# Editing a nanobody against GldH

The target is the gliding motility lipoprotein GldH from Alistipes.

Target sequence: MSPHGAAVTDVNASGWGTPAAIVFTNTDTTTLRDMDLFLRYDDRMDEDTLTVRIAVVTPDSLRHEEAFRLALPAAHTPAALSREADLPYRRRIRFARTGDYCITVTPGRPVKGVEAVGINIVKSE

Starting nanobody, numbered sequentially along the chain: QLQLVESGGGLVQAGGSMRLSCAASRNTNDDYMGWHRQAPGKQRELVAKISYGFTKYADSVKGRFTISRDNTKNTVYLQMNSLKVEDTAVYYCAAEEFFGADEYWGQGTQVTVSS

The predicted pose of the binder on its target:
Amino acid sequence: MSPHGAAVTDVNASGWGTPAAIVFTNTDTTTLRDMDLFLRYDDRMDEDTLTVRIAVVTPDSLRHEEAFRLALPAAHTPAALSREADLPYRRRIRFARTGDYCITVTPGRPVKGVEAVGINIVKSE
Amino acid sequence: QLQLVESGGGLVQAGGSMRLSCAASRNTNDDYMGWHRQAPGKQRELVAKISYGFTKYADSVKGRFTISRDNTKNTVYLQMNSLKVEDTAVYYCAAEEFFGADEYWGQGTQVTVSS
């Protein structure tokens, strides 16, 4: 199932360069989960990859940050149409704390065409 | 699984310096690495913790101790300067999985600071 609005935030499609913050409230410390990044973008996004920094702050204030390179589908869609993509980030992980995880996604440089950024967290199969 | 092996402990005079090393059996990119210590009669306490882009220190060691890591050697270091008698403790290397629940501990190395 694709990401839903509760874990999505809008960004400035004319030039996104500031952190996009998403809060995930965890109540299950044992089930394996997959994390996907969700992007909604249009044809102004003219590169087939995007590097972002993903920072995760745990409920007990531990911080992890890494660069992550996204592969985006080629922009052959007719003008004025937005696309949505679920892009794998992490598979079969556990969130060992109960409470709010603050996840921020920041592009390495300003990027045009991205309208929304999100995190989808689902049970692993 | 992750094995952690500390080295570098020993006897040192107050005011001196010492560097501890912690060799990990795999890369630790997805782990918080850290040093804890336990002095006689006291509870184990966090000394320093490191992950990508983040370090944290106990107030009692700020400005004197520096945690660092060399990911090409899967090794974490604790540089201890301006040592005090109250720094005397067994020092443990620890790892906590960021995206999991497992913790891993070394066997500890004794640091003794004499006046």

All structures and binding effects here are computed predictions, not measurements.

## Round 1: N29G and F99G

For N29G with F99G, the model expects binding to fall sharply. In the starting binder, Phe99 of CDR3 rests against target Arg90 and Ile93 and shares a backbone hydrogen bond with target Arg94. Binder Asn29, in CDR1, only grazes target His64. The variant cannot be placed reliably. Losing the ring is the likelier cause, though the edits are not separated.

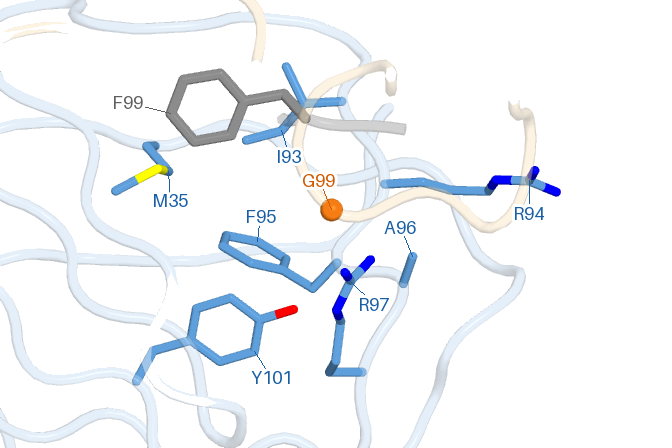
F99G, laid onto the earlier pose near target Ile93 and Arg94, with the old side chain gray, the new orange and target residues blue. Only one of the repeated predictions is pictured each time, with dashes for its possible hydrogen bonds; the discussion ignores those that don't recur across predictions.

## Round 2: Y52I

Binding by the Y52I variant is predicted to trail that of the working design, still the starting sequence. Binder Tyr52, in CDR2, lies against target Glu65, while the isoleucine variant has no dependable pose. A branched, wholly nonpolar side chain may suit this polar spot poorly.

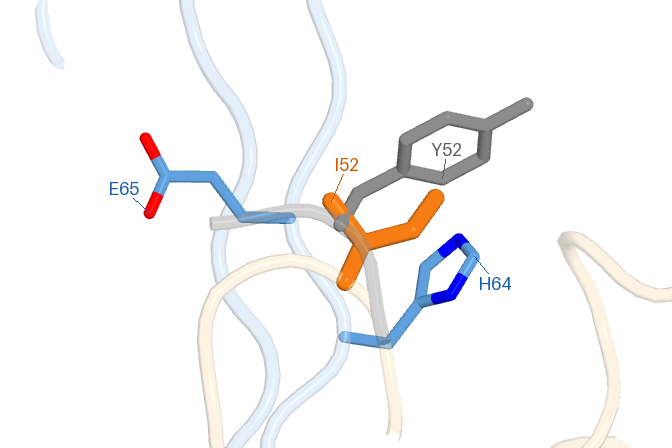
Y52I beside target His64 and Glu65.

## Round 3: Y32F

According to the structural model, Y32F increases binding to the target. This CDR1 ring meets target Leu62 with or without its hydroxyl, and the more hydrophobic phenylalanine plausibly suits leucine better. Binder Phe54 also moves from target Arg63 to Leu62. Y32F enters the working design.

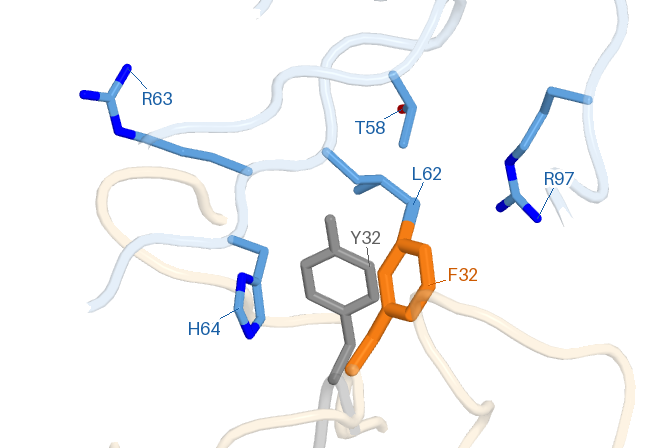
Y32F among target Thr58, Leu62, His64 and Arg97.

## Round 4: N29Y

N29Y is expected to leave the binder holding the target less tightly. Asparagine and tyrosine both merely brush target His64, so the contacts do not explain the loss. The binder keeps Asn29.

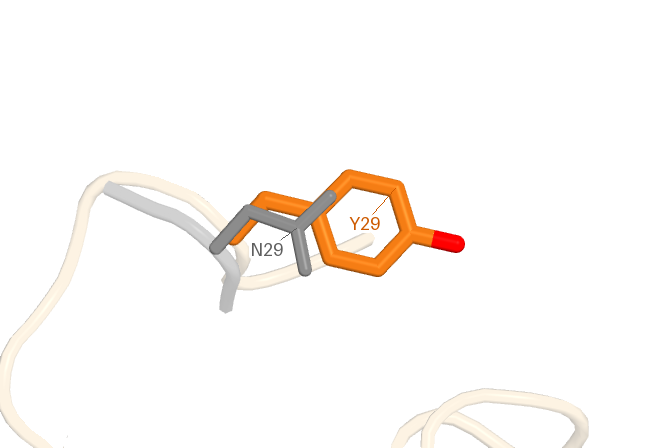
N29Y, with no target residue close enough to draw.

## Round 5: Y52D and F98V

For Y52D with F98V, the model expects binding to rise substantially. Binder Asp52 keeps tyrosine's backbone hydrogen bond with target Arg63 and its packing against Arg63 and Glu65. It adds contact with target His64 and a hydrogen bond to the Glu65 backbone.

In CDR3, Phe98 touches target Val56, Thr58, Arg63 and His64, whereas Val98 retains only His64. Meanwhile binder Phe32 gains target His64 and Arg97, and binder Ser51 gains target Leu62. Smaller side chains may let the loops settle closer to the target strand, but neither edit can take sole credit. Both are carried forward.

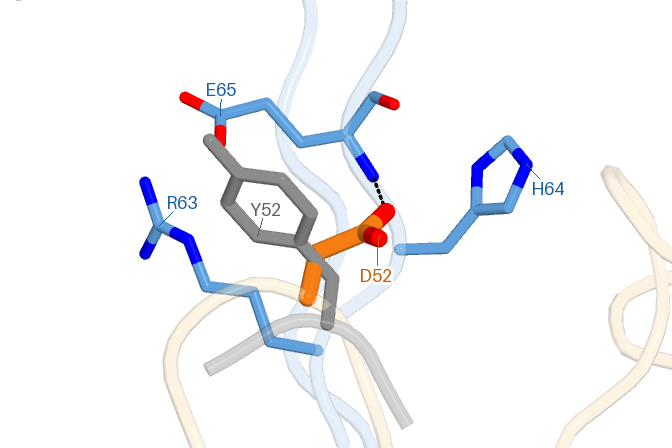
Y52D alongside target Arg63, His64 and Glu65.

## Round 6: D52N and E96W

Predicted binding by the D52N, E96W variant falls far behind that of the working design. Binder Glu96, in CDR3, forms a salt bridge with target Arg97, while neutral tryptophan finds no lasting partner. Binder Asn52 still hydrogen-bonds to target Glu65 but lets go of Arg63. Either loss could matter.

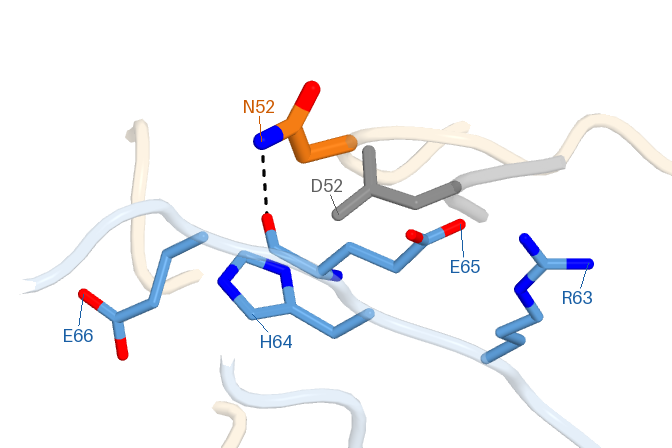
D52N near target Arg63 through Glu66.

## Round 7: S51L

According to the structural model, S51L greatly decreases binding. Binder Ser51, in CDR2, nestles against target Leu62 and Arg63 and hydrogen-bonds to the Arg63 backbone. Leucine is bulkier and has no hydroxyl, which may be why no convincing complex emerges.

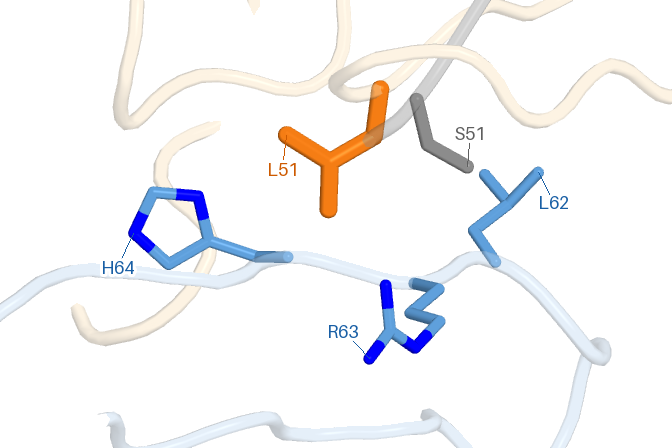
S51L beside target Leu62, Arg63 and His64.

## Round 8: N29V and F99L

N29V with F99L probably leaves the modelled binder attached much less tightly. Binder Val29 preserves the backbone hydrogen bond that Asn29 now makes to target His64. Binder Phe99 by now contacts target Val56, His64, Arg90 and Ile93. Leucine keeps only Val56 of these, turns toward target Met35, Tyr89 and Tyr101, and loses the backbone bond with Arg94. That makes position 99 the stronger suspect.

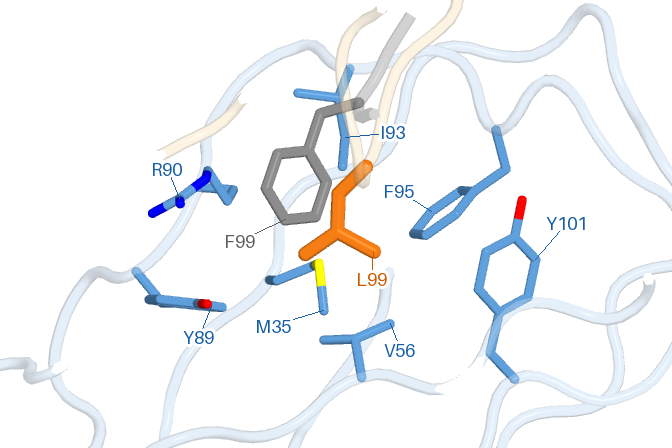
F99L among target Met35, Val56, Tyr89 and Tyr101.

## Round 9: F99T

For F99T, the model expects binding to drop steeply. The binder adopts a different pose, with Thr99 touching target Phe95 and hydrogen-bonding to the Arg94 backbone. A small polar side chain apparently cannot replace the ring's broad packing.

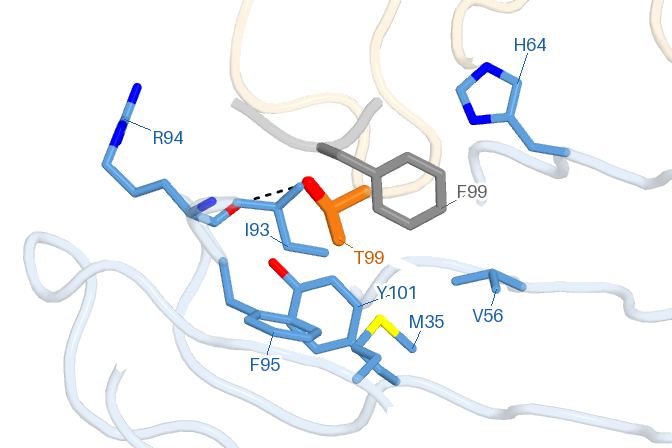
F99T near target Ile93, Arg94 and Phe95.

## Round 10: F32W

Binding by the F32W variant is predicted to lag far behind that of the working design. Tryptophan keeps phenylalanine's contacts with target Thr58, Leu62, His64 and Arg97, and also touches Arg63 and hydrogen-bonds to its backbone. However, binder Asn29 loses its bond to target His64, and binder Ser51 its packing against target Leu62 and Arg63. The larger ring seems to gain contact at its neighbors' expense.

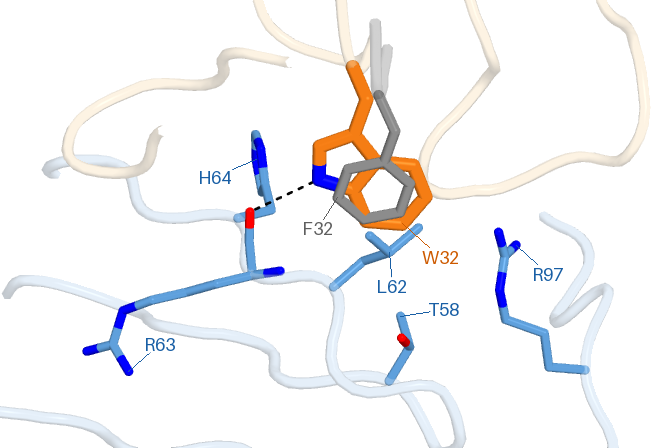
F32W among target Thr58, Leu62, Arg63, His64 and Arg97.

## Round 11: K49L and F99R

According to the structural model, K49L with F99R severely decreases binding. Binder Lys49, in CDR2, touches target Leu62 near the like-charged Arg97. Leucine would remove that repulsion, but arginine at binder position 99 would bring positive charge to a largely hydrophobic site beside target Arg90. With no reliable pose, this reading is tentative.

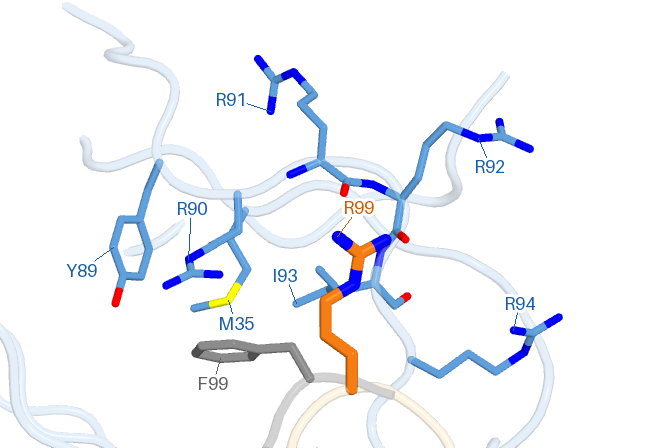
F99R, laid onto the earlier pose near target Arg90, Ile93 and Arg94.

## Round 12: F99Q

F99Q is expected to leave the binder gripping the target far more loosely. The variant finds no trustworthy placement. Flexible, polar glutamine is presumably a poor substitute for a flat ring against target Val56 and Ile93.

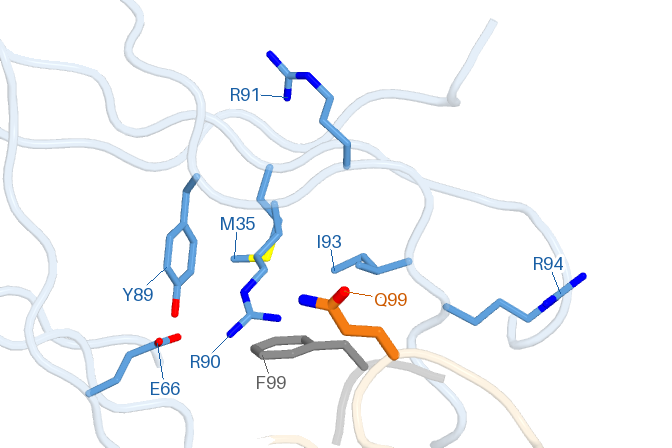
F99Q, laid onto the earlier pose near target Met35, Arg90 and Ile93.

## Round 13: F32V and F99L

For F32V with F99L, the model expects a large fall in binding. The pose shifts, and binder Val32 retains only target Leu62. Binder Leu99 reaches target Met35, Val56, Arg90, Ile93 and Phe95, but loses His64 and the backbone bond with Arg94. Hydrophobicity alone seems insufficient when both rings are removed.

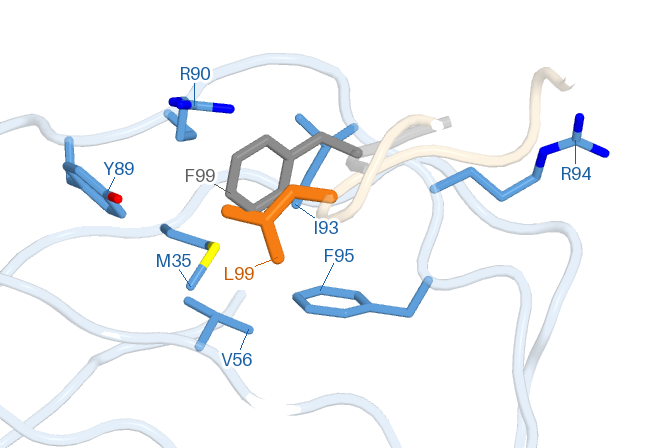
F99L among target Met35, Val56, Arg90, Ile93 and Phe95.

## Round 14: F32T and K49G

Computed binding by the F32T, K49G variant falls far short of the working design's. Binder Thr32 keeps target Leu62 and hydrogen-bonds to the Arg63 backbone, but gives up Thr58, His64 and Arg97. Binder Gly49 has no side chain to reach target Leu62. The pose shifts and binder Asp52 parts from target Arg63, perhaps because the supporting packing is gone.

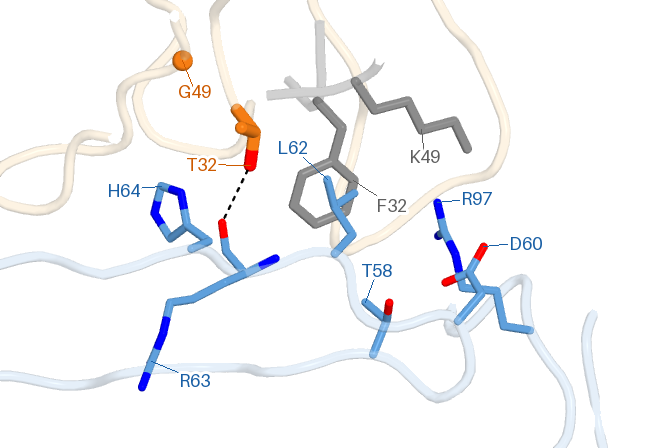
F32T and K49G near target Thr58, Leu62, Arg63 and Arg97.

## Round 15: N29D

According to the structural model, N29D leaves binding essentially unaffected. The hydrogen bond to target His64 persists, and because it comes from the binder's backbone, a similarly sized side chain may make little difference. The working design keeps Asn29.

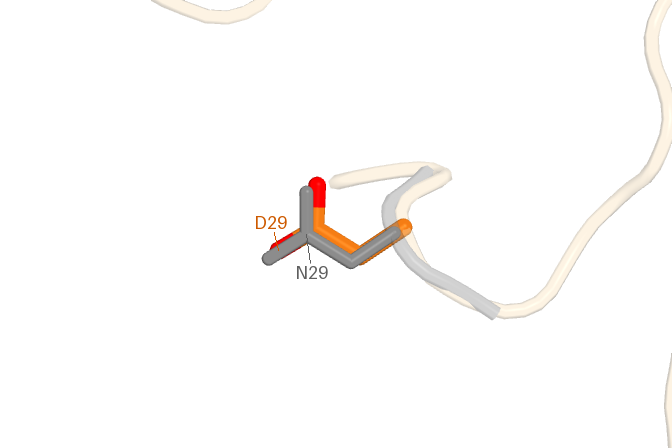
N29D, with no target residue near enough to show.

## Round 16: F99I

F99I probably leaves the modelled binder much more weakly attached. No credible pose replaces the one in which binder Phe99 spans target Val56, His64, Arg90 and Ile93. Isoleucine is hydrophobic too, so the ring's shape and reach appear to matter.

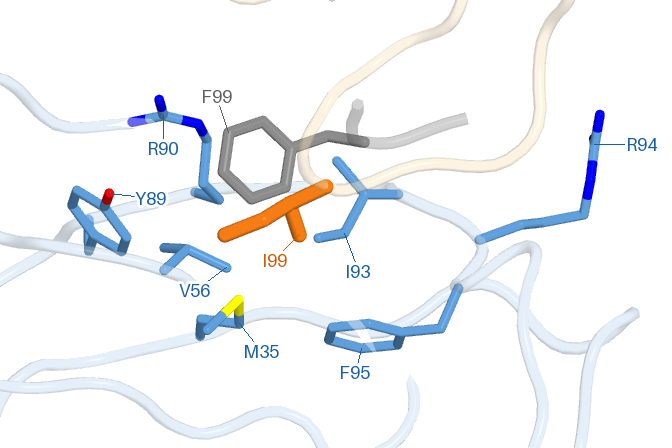
F99I near target Val56, Arg90, Ile93 and Arg94.

## Round 17: F54Y and A101F

For F54Y with A101F, the model expects binding to fall. In CDR2, Phe54 touches target Ser61 and Leu62, and tyrosine keeps only Leu62. In CDR3, Ala101 skims target Arg94 and Ala96, whereas phenylalanine leans on Arg94. Added bulk may be unwelcome at either site, but the contacts do not settle which.

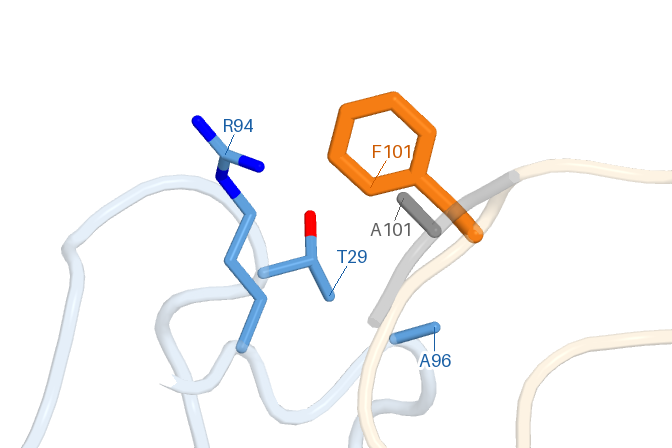
A101F beside target Thr29, Arg94 and Ala96.

## Round 18: N29T and F54V

Binding by the N29T, F54V variant is predicted to surpass that of the working design. Binder Thr29 keeps the backbone bond to target His64, and binder Val54 trades target Ser61 and Leu62 for Arg63. Binder Lys56 now touches target Leu62 and hydrogen-bonds to the Asp60 backbone, although binder Asp52 loses its packing against target Glu65. The smaller valine may make room for the lysine, but neither edit is tested alone. Both are kept.

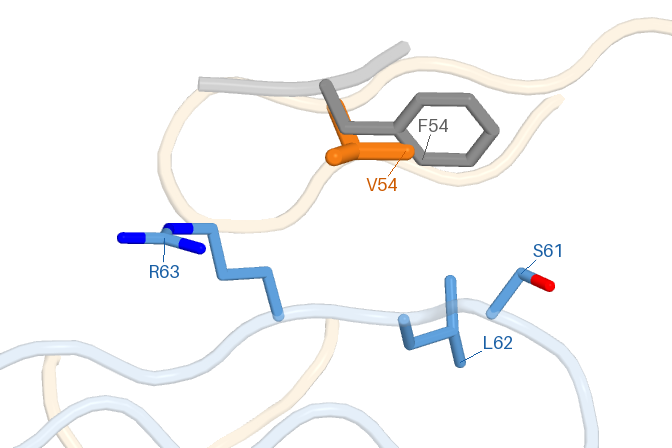
F54V beside target Ser61, Leu62 and Arg63.

## What GldH wants from a binder

The best design carries N29T, Y32F, Y52D, F54V and F98V. Its interface is confidently modelled, and its predicted binding far exceeds that of the start.

Final sequence: QLQLVESGGGLVQAGGSMRLSCAASRNTTDDFMGWHRQAPGKQRELVAKISDGVTKYADSVKGRFTISRDNTKNTVYLQMNSLKVEDTAVYYCAAEEVFGADEYWGQGTQVTVSS

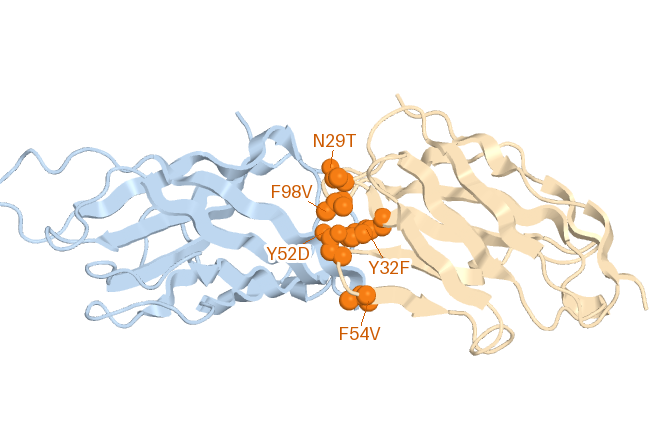
The final complex, with the target pale blue, the binder pale orange and side chains that differ from the start as orange spheres.

The predictions favor phenylalanine at binder position 99, lying against target Val56, His64, Arg90 and Ile93, while its backbone and that of binder Gly100 pair with target Arg94. Every variant that replaces it fares far worse, including the single edits to threonine, glutamine and isoleucine. Phenylalanine is also preferred at binder position 32, over target Leu62, where tyrosine does less well and tryptophan much less.

Along the target strand from Leu62 to Glu65, the predictions favor small polar binder residues that bond to exposed backbone: Ser51 and Asp52. Valine suits binder positions 54 and 98, although the evidence for these, as for Asp52, comes from paired edits. Binder position 29 works through its backbone and accepts asparagine, aspartate or threonine.

The favored design also keeps salt bridges from binder Asp30 to target Arg90 and from binder Glu96 to target Arg97, though neither is tested in isolation. The predictions argue against removing the binder's rings at 32 and 99, and against bulky side chains at 29 and 51.